# Designing a minibinder against Leptospira FlgN

Target, FlgN protein from Leptospira: MKQEEWLEQLTKLFQDEINLYSNVLELEIQKSTAIVQADGKSLESITKKTYELLVMASEIERVRMKSIEEVYRSKNFDFPETGAPTLSDFLNRLDRDSNYRLKEFGSSLKSILHRLKEKIKSNEKLILTRQEILSKTIEAMKEKAMESEINTYGSGKNPERKQTKRQSLMLNASA

Starting design, a 63-residue minibinder: MDKELIKEAAKIKFLLFVNQYLSAEIYALITGDPGKIEEVEKAGKEAKEYAKKYKEIVKKLDS

Predicted starting complex, target first:
């Protein structure tokens, strides 16, 4: 791959990746409103769009890493022991002009990921609160239904319990 | 620095997949649409698959 072509390709891939995560952040901002308003249709639409962007972001990242590896081979750089070069290792091996051109993308990517992380954490709290409210409402409706249908004595029991196993799906994200 | 960026990107994607799963459960409950069960299951599988990838990335970088 010619030098100009690889630099242009990586520039485009970084720009696309940063733009993609910016779009995800915008969707996460819209998601906050949908969660608060209990707007299931909007939340569904936003969630599906976010998933599509996640798939695209994963593909762009894969292509970017492959492109960096191709530059390593074409320039005869030594691969790190882990087998995959890091962005910092790659940038440090480039000539000064190429390093300067690409360095800002690393900073921009870090910045957008940080903003996104904070919004995702905020939205997680909103979602868990909404789930708690819905669980209590559903339990109350079940108790009324059992009372009216059985009128029973049916020892309808045990209204309280929905444990928050969903927190265990989140890896410990706080450092 | 760059190891931290790779781990952070992987963490963000994992958190998004979990958020997708939780969001799917909520909109399925709000809408009451039984057709959403497959979407919830798909989102759960994607979150589980990415959890494994995230753990592998962290393990490799922290070795």
């Amino acid at each position: 791959m010619k030098q100009e072509e690889w630099l242009e390709q990586l520039t485009k891939l970084f720009q696309d990746e940063i733009n993609l995560y910016s779009n995800v952040l915008e969707l996460e901002i819209q998601k906050s409103t949908a969660i608060v308003q209990a707007d299931g249709k909007s939340l569904e639409s936003i969630t599906k769009k976010t998933y599509e962007l996640l798939v695209m972001a994963s593909e762009i990242e894969r292509v970017r890493m492959k492109s960096i590896e191709e530059v390593y081979r074409s320039k005869n750089f030594d691969f790190p022991e882990t087998g995959a070069p890091t962005l910092s290792d790659f940038l440090n091996r480039l000539d000064r002009d190429s390093n300067y051109r690409l360095k800002e993308f690393g900073s921009s990517l870090k910045s957008i990921l940080h903003r996104l992380k904070e919004k995702i954490k905020s939205n997680e709290k909103l979602i868990l609160t909404r789930q708690e409210i819905l669980s209590k409402t559903i339990e109350a409706m079940k108790e009324k239904a059992m009372e009216s249908e059985i009128n029973t004595y049916g020892s309808g029991k045990n209204p309280e319990r929905k444990q928050t196993k969903r927190q265990s799906l989140m890896l410990n994200a706080s450092a | 620095m760059d190891k931290e960026l790779i781990k952070e990107a992987a963490k963000i994607k994992f958190l998004l997949f979990v958020n997708q799963y939780l969001s799917a459960e909520i909109y399925a409950l709000i809408t009451g649409d039984p057709g959403k069960i497959e979407e919830v299951e798909k989102a759960g599988k994607e979150a589980k698959e990415y959890a494994k990838k995230y753990k592998e990335i962290v393990k490799k970088l922290d070795s």

The site is mostly helical, with hydrophobic residues such as Leu43, Leu54, Leu113, Ile120 and Ile127 set among polar and charged ones. The binder meets it mainly through its first helix. All structures and outcomes here are computed, not measured.

Each round modifies the incumbent, the best design so far, and is judged against it. Replaced residues belong to the binder, and their contact partners to the target.

## Round 1: Lys36Met

Lys36, on the second helix, forms a salt bridge with Glu44 but lies near the like-charged Lys48. What does removing its charge do?

Prediction: Binding is far weaker in the model, which finds no reliable pose. The salt bridge probably outweighs the repulsion.

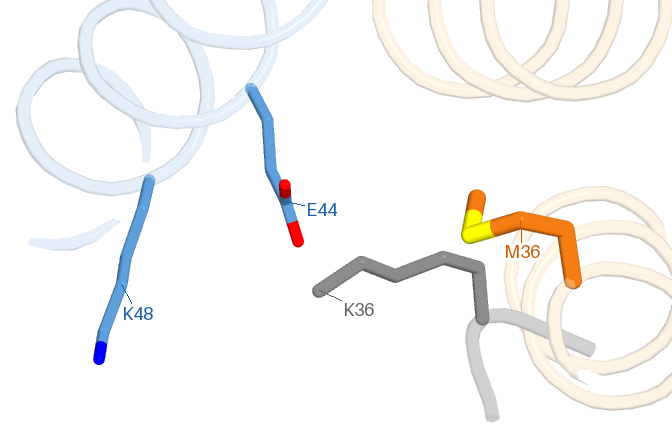
Lys36Met beside Glu44 and Lys48, with the old side chain gray, the new one orange and target residues blue. These views use one predicted model apiece and draw its polar contacts as dashes; the description keeps to bonds found in a majority of the models.

## Round 2: Gln20Asn

Gln20, on the first helix, hydrogen-bonds to the Thr47 backbone and rests against Thr47, Thr50 and Tyr51. How does a shorter amide fare?

Prediction: A large predicted gain makes this the incumbent. Asn20 keeps the hydrogen bond and both threonine contacts while leaving Tyr51, so it may fit the space with less strain.

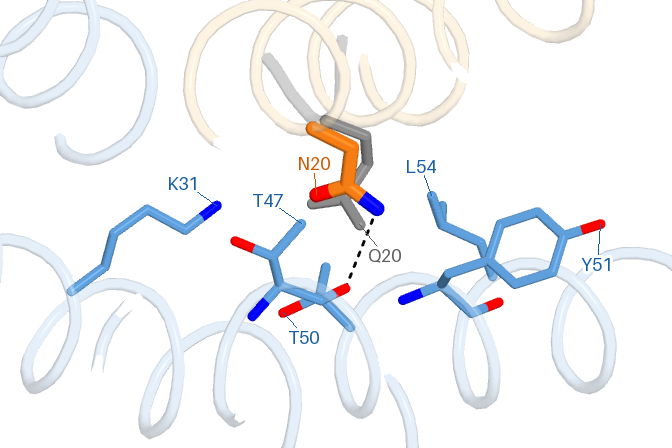
Gln20Asn with target Lys31, Thr47, Thr50, Tyr51 and Leu54.

## Round 3: Leu15Ser

Leu15 lies against Ile120. What happens with a small, polar side chain?

Prediction: The design ranks better and is carried forward. Ser15 still touches Ile120, and binder Lys13 gains a hydrogen bond to Ser58. Less bulk may let the helix settle differently.

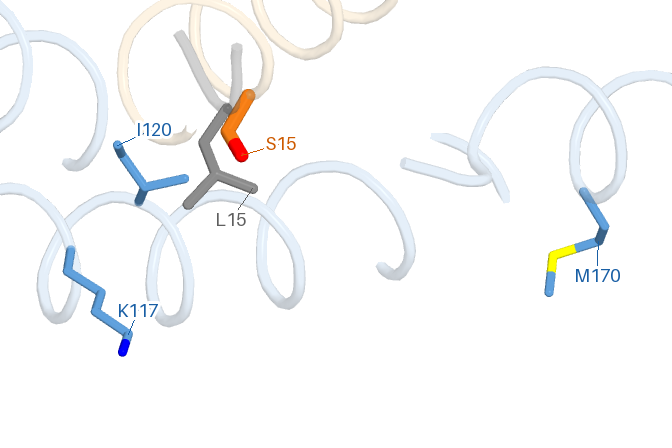
Leu15Ser with target Lys117, Ile120 and Met170.

## Round 4: Asn19Gln

Asn19 touches Ile127. What comes of lengthening it?

Prediction: The calculation strongly disfavors it. Gln19 adds hydrogen bonds to Lys31 and the Ile120 backbone, but binder Asn20 loses its own to Lys31 and the Thr47 backbone. In this setting, the neighboring amides may compete.

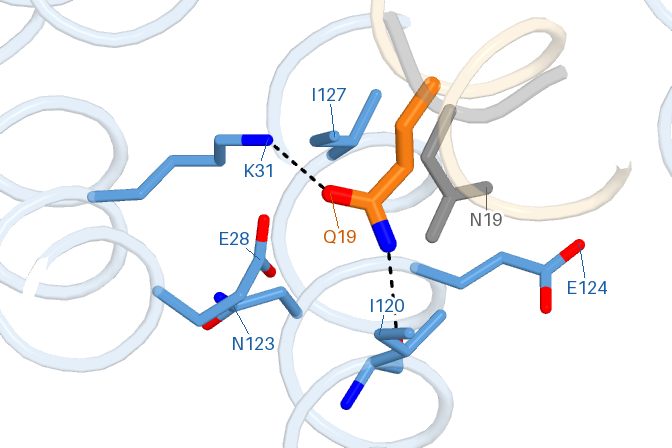
Asn19Gln with nearby target residues, including Lys31, Ile120 and Ile127.

## Round 5: Phe17Tyr

Phe17 sits against Tyr51 and Leu54. Does an added hydroxyl matter?

Prediction: The ranking is essentially unchanged, and Phe17 stays. Tyrosine keeps both contacts, suggesting that the ring does the work.

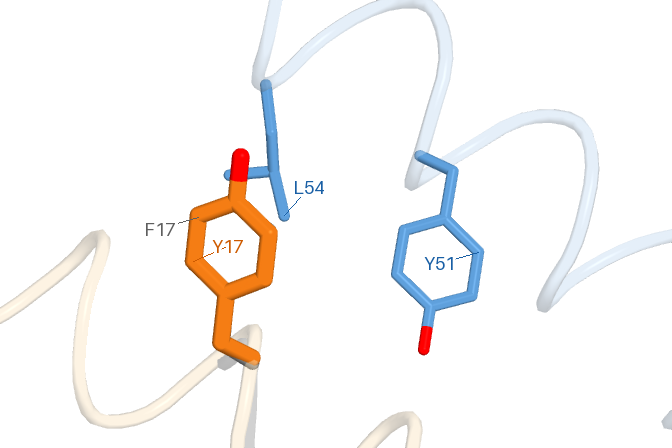
Phe17Tyr with target Tyr51 and Leu54.

## Round 6: Leu5Gln + Glu8Ala + Asn20His + Glu39Gly

Leu5 touches Gly106, Leu109 and Lys110, while Asn20 hydrogen-bonds to Lys31 and Thr47. Glu8 and Glu39 form salt bridges with Lys117 and Lys48, respectively. What follows from replacing all four?

Prediction: This ranks far worse, with no dependable pose. Removing two salt bridges could contribute, but no single replacement can be blamed.

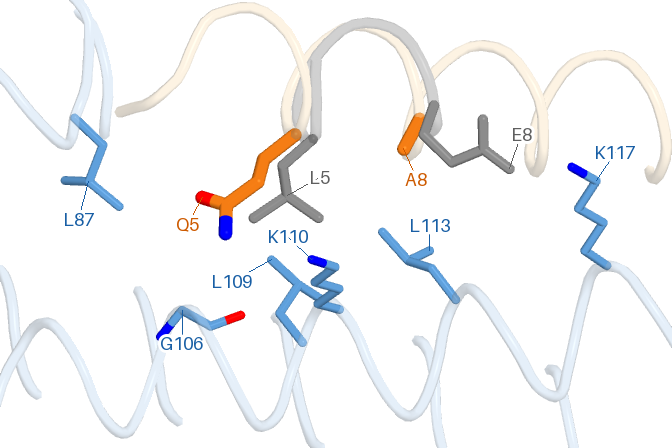
Leu5Gln and Glu8Ala, laid onto the earlier pose, near target Leu109, Lys110 and Lys117.

## Round 7: Leu22His

Leu22 leans on Ile127. How does a polar ring compare?

Prediction: The modelled interaction gets weaker. His22 still reaches Ile127, but binder Asn20 loses its Thr47 hydrogen bond. Leucine probably suits this hydrophobic partner better.

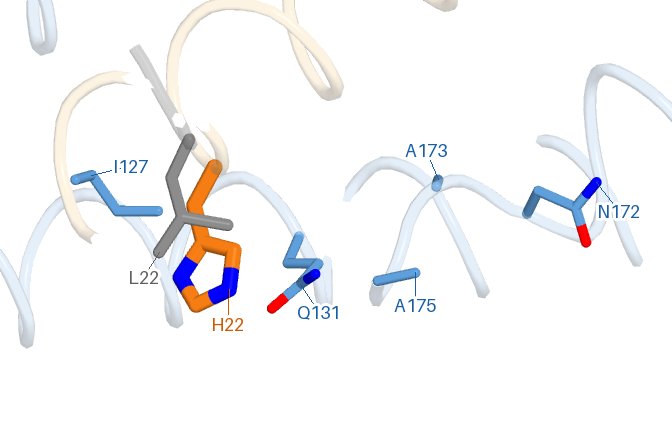
Leu22His with nearby target residues, including Ile127 and Gln131.

## Round 8: Glu8Gln + Lys13Arg + Val18Met + Asn20Thr

Glu8 pairs with Lys117, and Lys13 with Glu61 and Ser58. Val18 only grazes Ser174, and Asn20 bonds to Lys31 and Thr47. How does this combination rank?

Prediction: The predicted loss is large, and the binder cannot be placed confidently. Positions 8 and 20 are suspects again, though neither is isolated.

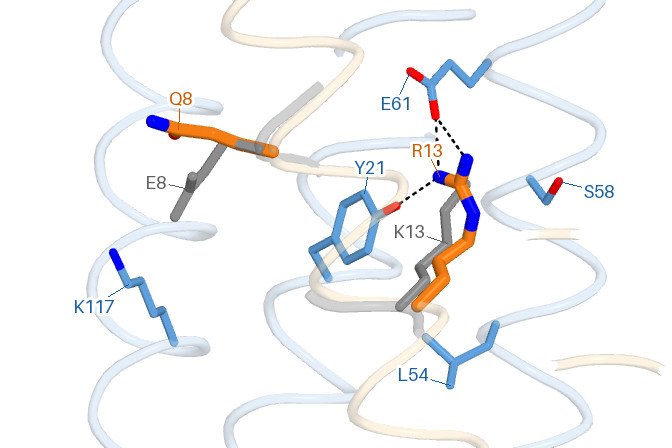
Lys13Arg and Glu8Gln with target Tyr21, Leu54, Ser58, Glu61 and Lys117.

## Round 9: Leu5Asp + Ile12Leu + Tyr21Ala + Leu29Tyr

Leu5 lies by Leu109, Ile12 against Leu113, Leu116 and Ile120, and Leu29 against Leu134. The binder's Tyr21 has no consistent partner. What do these replacements do together?

Prediction: The design is strongly disfavored, and no convincing pose emerges. A charge beside Leu109 is one possible cause among several.

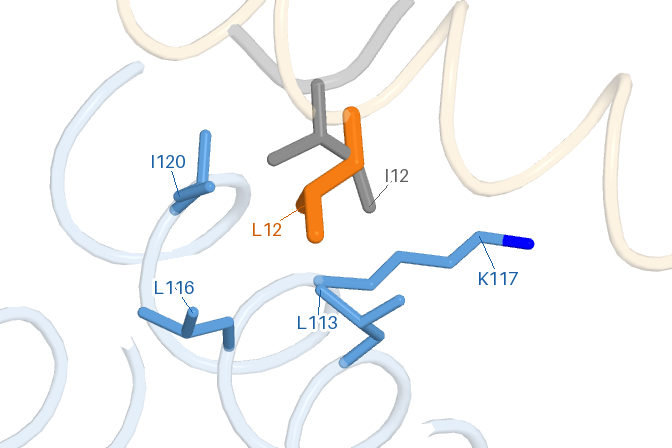
Ile12Leu with target Leu113, Leu116, Lys117 and Ile120.

## Round 10: Glu8Ile

Glu8 forms a salt bridge with Lys117. What if it becomes hydrophobic?

Prediction: It is predicted to bind much more weakly. Ile8 reaches Leu113, but the salt bridge disappears and binder Ala9 loses its Leu113 contact. Every variant lacking this glutamate ranks far worse, so its charge may matter.

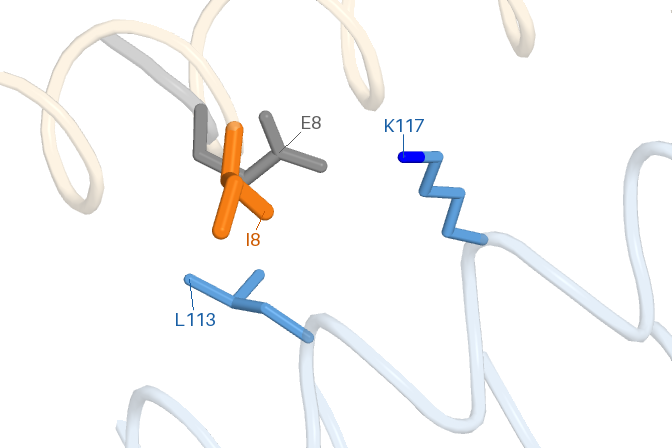
Glu8Ile with target Leu113 and Lys117.

## Round 11: Ala9Leu + Lys13Arg + Asn19Gln + Ile26Leu

Ala9 touches Leu113, Lys13 pairs with Glu61, and Asn19 meets Ile127. Ile26 sits among Leu43, Ile127, Arg130 and Gln131. What is their joint effect?

Prediction: The calculation favors the set, which becomes the incumbent. Leu9 adds contacts with Tyr21 and Leu109, and Leu26 with Ile35. Arg13 hydrogen-bonds to Tyr21 and lies along Leu54, Ala57 and Glu61, while Gln19 bonds to Lys31 and the Ile120 backbone.

Fuller hydrophobic packing may explain the gain, but the credit cannot be divided. Asn19Gln alone is a large predicted loss, so either its effect depends on context or the others outweigh it.

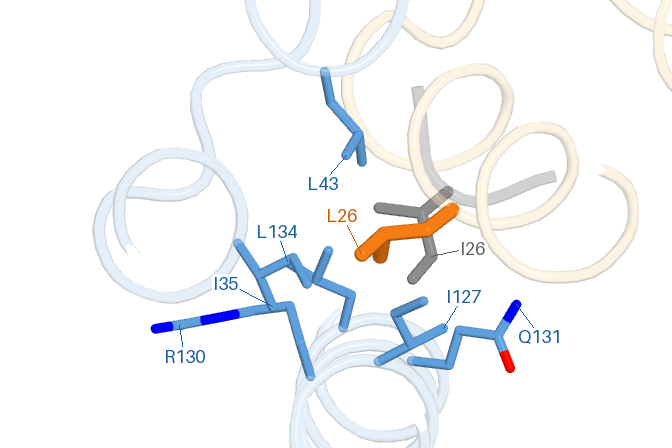
Ile26Leu with target Ile35, Leu43, Ile127, Arg130, Gln131 and Leu134.

## Round 12: Glu39Phe

Glu39, on the second helix, pairs with Lys48 but sits near the like-charged Glu44. How does an aromatic ring do here?

Prediction: It ranks worse. Phe39 touches Glu44, Thr47 and Lys48, but the salt bridge goes, as does binder Ser23's hydrogen bond to Thr47. This polar patch seems to prefer a charged partner.

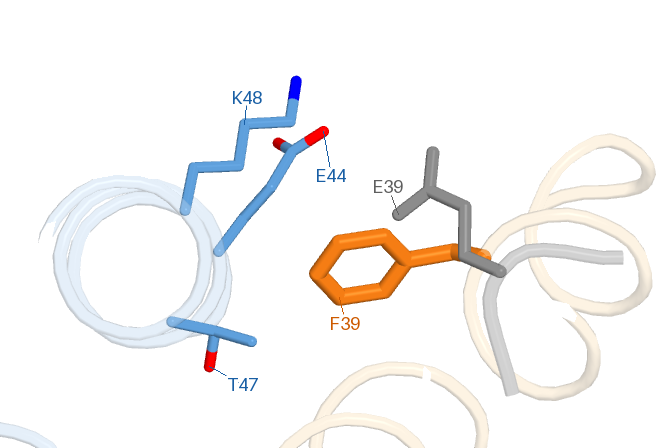
Glu39Phe with target Glu44, Thr47 and Lys48.

## Round 13: Tyr27Gln

Tyr27 covers Gly40, Leu43, Glu44 and Thr47. What does a flexible amide offer?

Prediction: The result is a predicted loss. Gln27 hydrogen-bonds to Glu44 but leaves Leu43 and Thr47, and binder Ser23 also loses Thr47. The ring's broad coverage appears more valuable than the new bond.

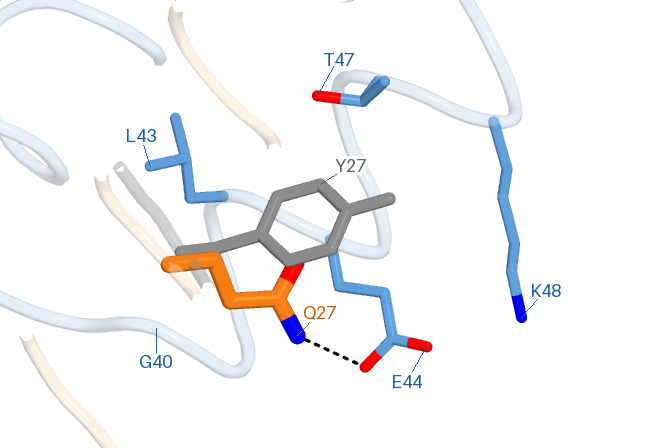
Tyr27Gln with target Gly40, Leu43, Glu44, Thr47 and Lys48.

## Round 14: Arg13Phe

Arg13 bonds to Tyr21 and stretches along Leu54, Ala57 and Glu61. How does phenylalanine compare?

Prediction: The modelled interaction gets far weaker, and the pose becomes uncertain. A rigid, nonpolar ring probably cannot stand in for a flexible, positive side chain beside Glu61.

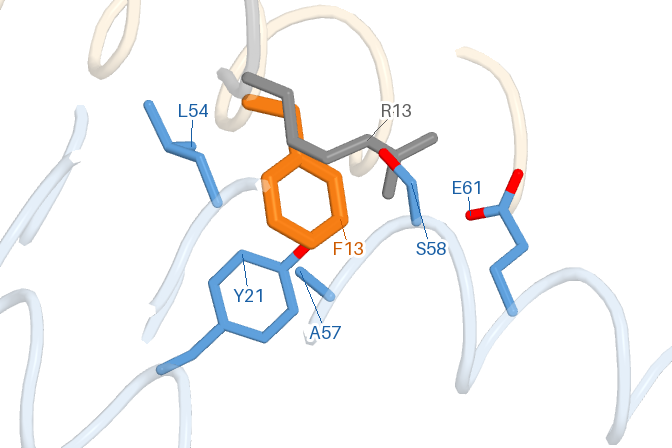
Arg13Phe, laid onto the earlier pose, with target Tyr21, Leu54, Ala57, Ser58 and Glu61.

## Round 15: Leu29Gln

Leu29, late in the first helix, touches Gln131, Leu134 and Ile138. What does a polar side chain change?

Prediction: The two designs rank about level, so Leu29 remains. Gln29 keeps only Leu134, suggesting that the other contacts contribute little.

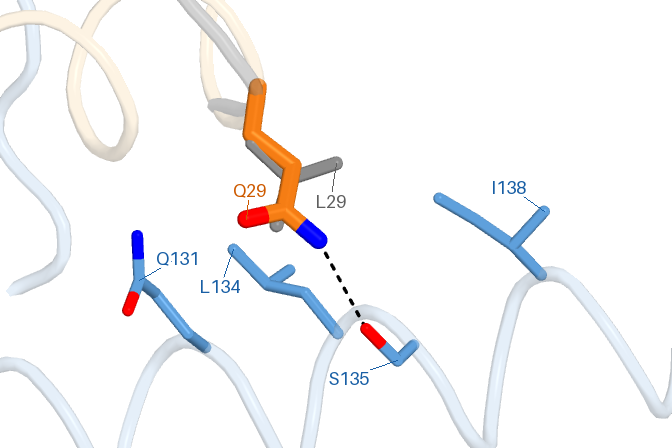
Leu29Gln with target Gln131, Leu134, Ser135 and Ile138.

## Round 16: Ile12Phe

Ile12 nestles among Leu113, Leu116, Lys117 and Ile120. What happens with a larger hydrophobic residue?

Prediction: It is predicted to bind far more weakly. Phe12 keeps those partners and adds Tyr21, yet binder Asp2, Leu16 and Asn20 all lose contacts. The ring may push the helix out of position.

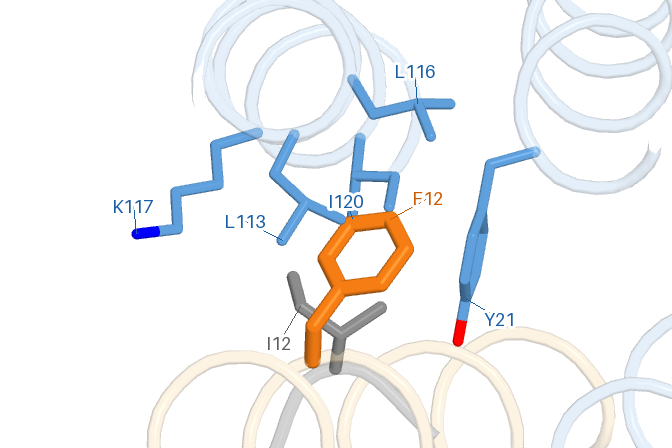
Ile12Phe with target Tyr21, Leu113, Leu116, Lys117 and Ile120.

## Round 17: Lys3Tyr

Lys3, near the binder's N-terminus, touches Thr86 in a target loop. Does an aromatic residue make a difference?

Prediction: The ranking hardly moves, and Lys3 is retained. Tyr3 makes the same contact, so this position seems tolerant.

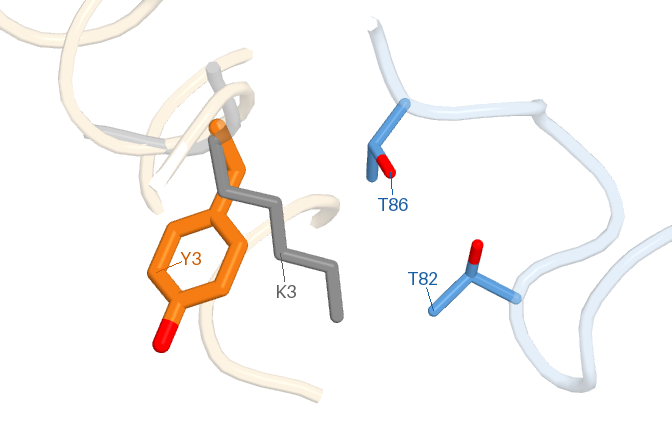
Lys3Tyr with target Thr82 and Thr86.

## The resulting design

The best design comes from round 11 and carries Ala9Leu + Lys13Arg + Leu15Ser + Asn19Gln + Gln20Asn + Ile26Leu. It ranks far better than the start, with a confidently predicted interface.

Final sequence: MDKELIKELAKIRFSLFVQNYLSAELYALITGDPGKIEEVEKAGKEAKEYAKKYKEIVKKLDS

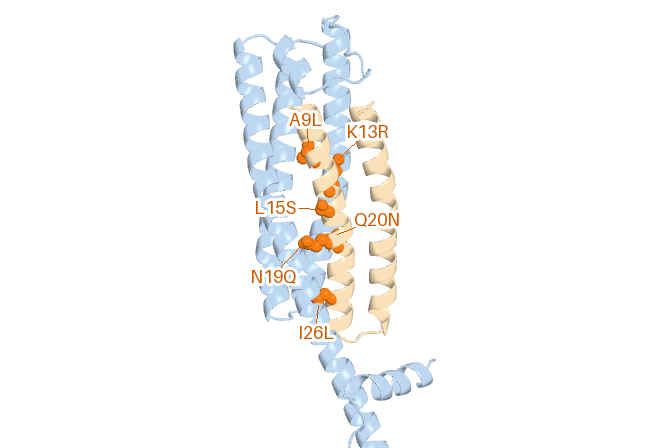
The final complex, with the target pale blue, the binder pale orange and side chains that differ from the start as orange spheres.

## What this target wants

The predictions favor a long helix with well-fitted hydrophobic side chains: binder Ile12 against target Leu113 and Ile120, Leu22 against Ile127, and Tyr27 across Leu43 and Thr47. Binder Leu16 also meets target Val24 and Leu54, though it is never varied. Leu9, Gln19 and Leu26 are supported only as part of a combination.

Among the binder's polar positions, the calculations favor a short amide at 20 for the target's Thr47 backbone, a small residue at 15, and a long, positive one at 13 near target Glu61. They also favor keeping binder Lys36 and Glu39 opposite target Glu44 and Lys48, and keeping binder Glu8, although its salt bridge is absent from the final model. Positions 3, 17 and 29 tolerate the single replacements tried.

The predictions argue against aromatic rings at binder positions 12, 13 and 39, and against trading salt bridges for hydrophobic contact. They also give no reason to value a new contact in isolation, since several disfavored replacements add one while loosening the interface elsewhere.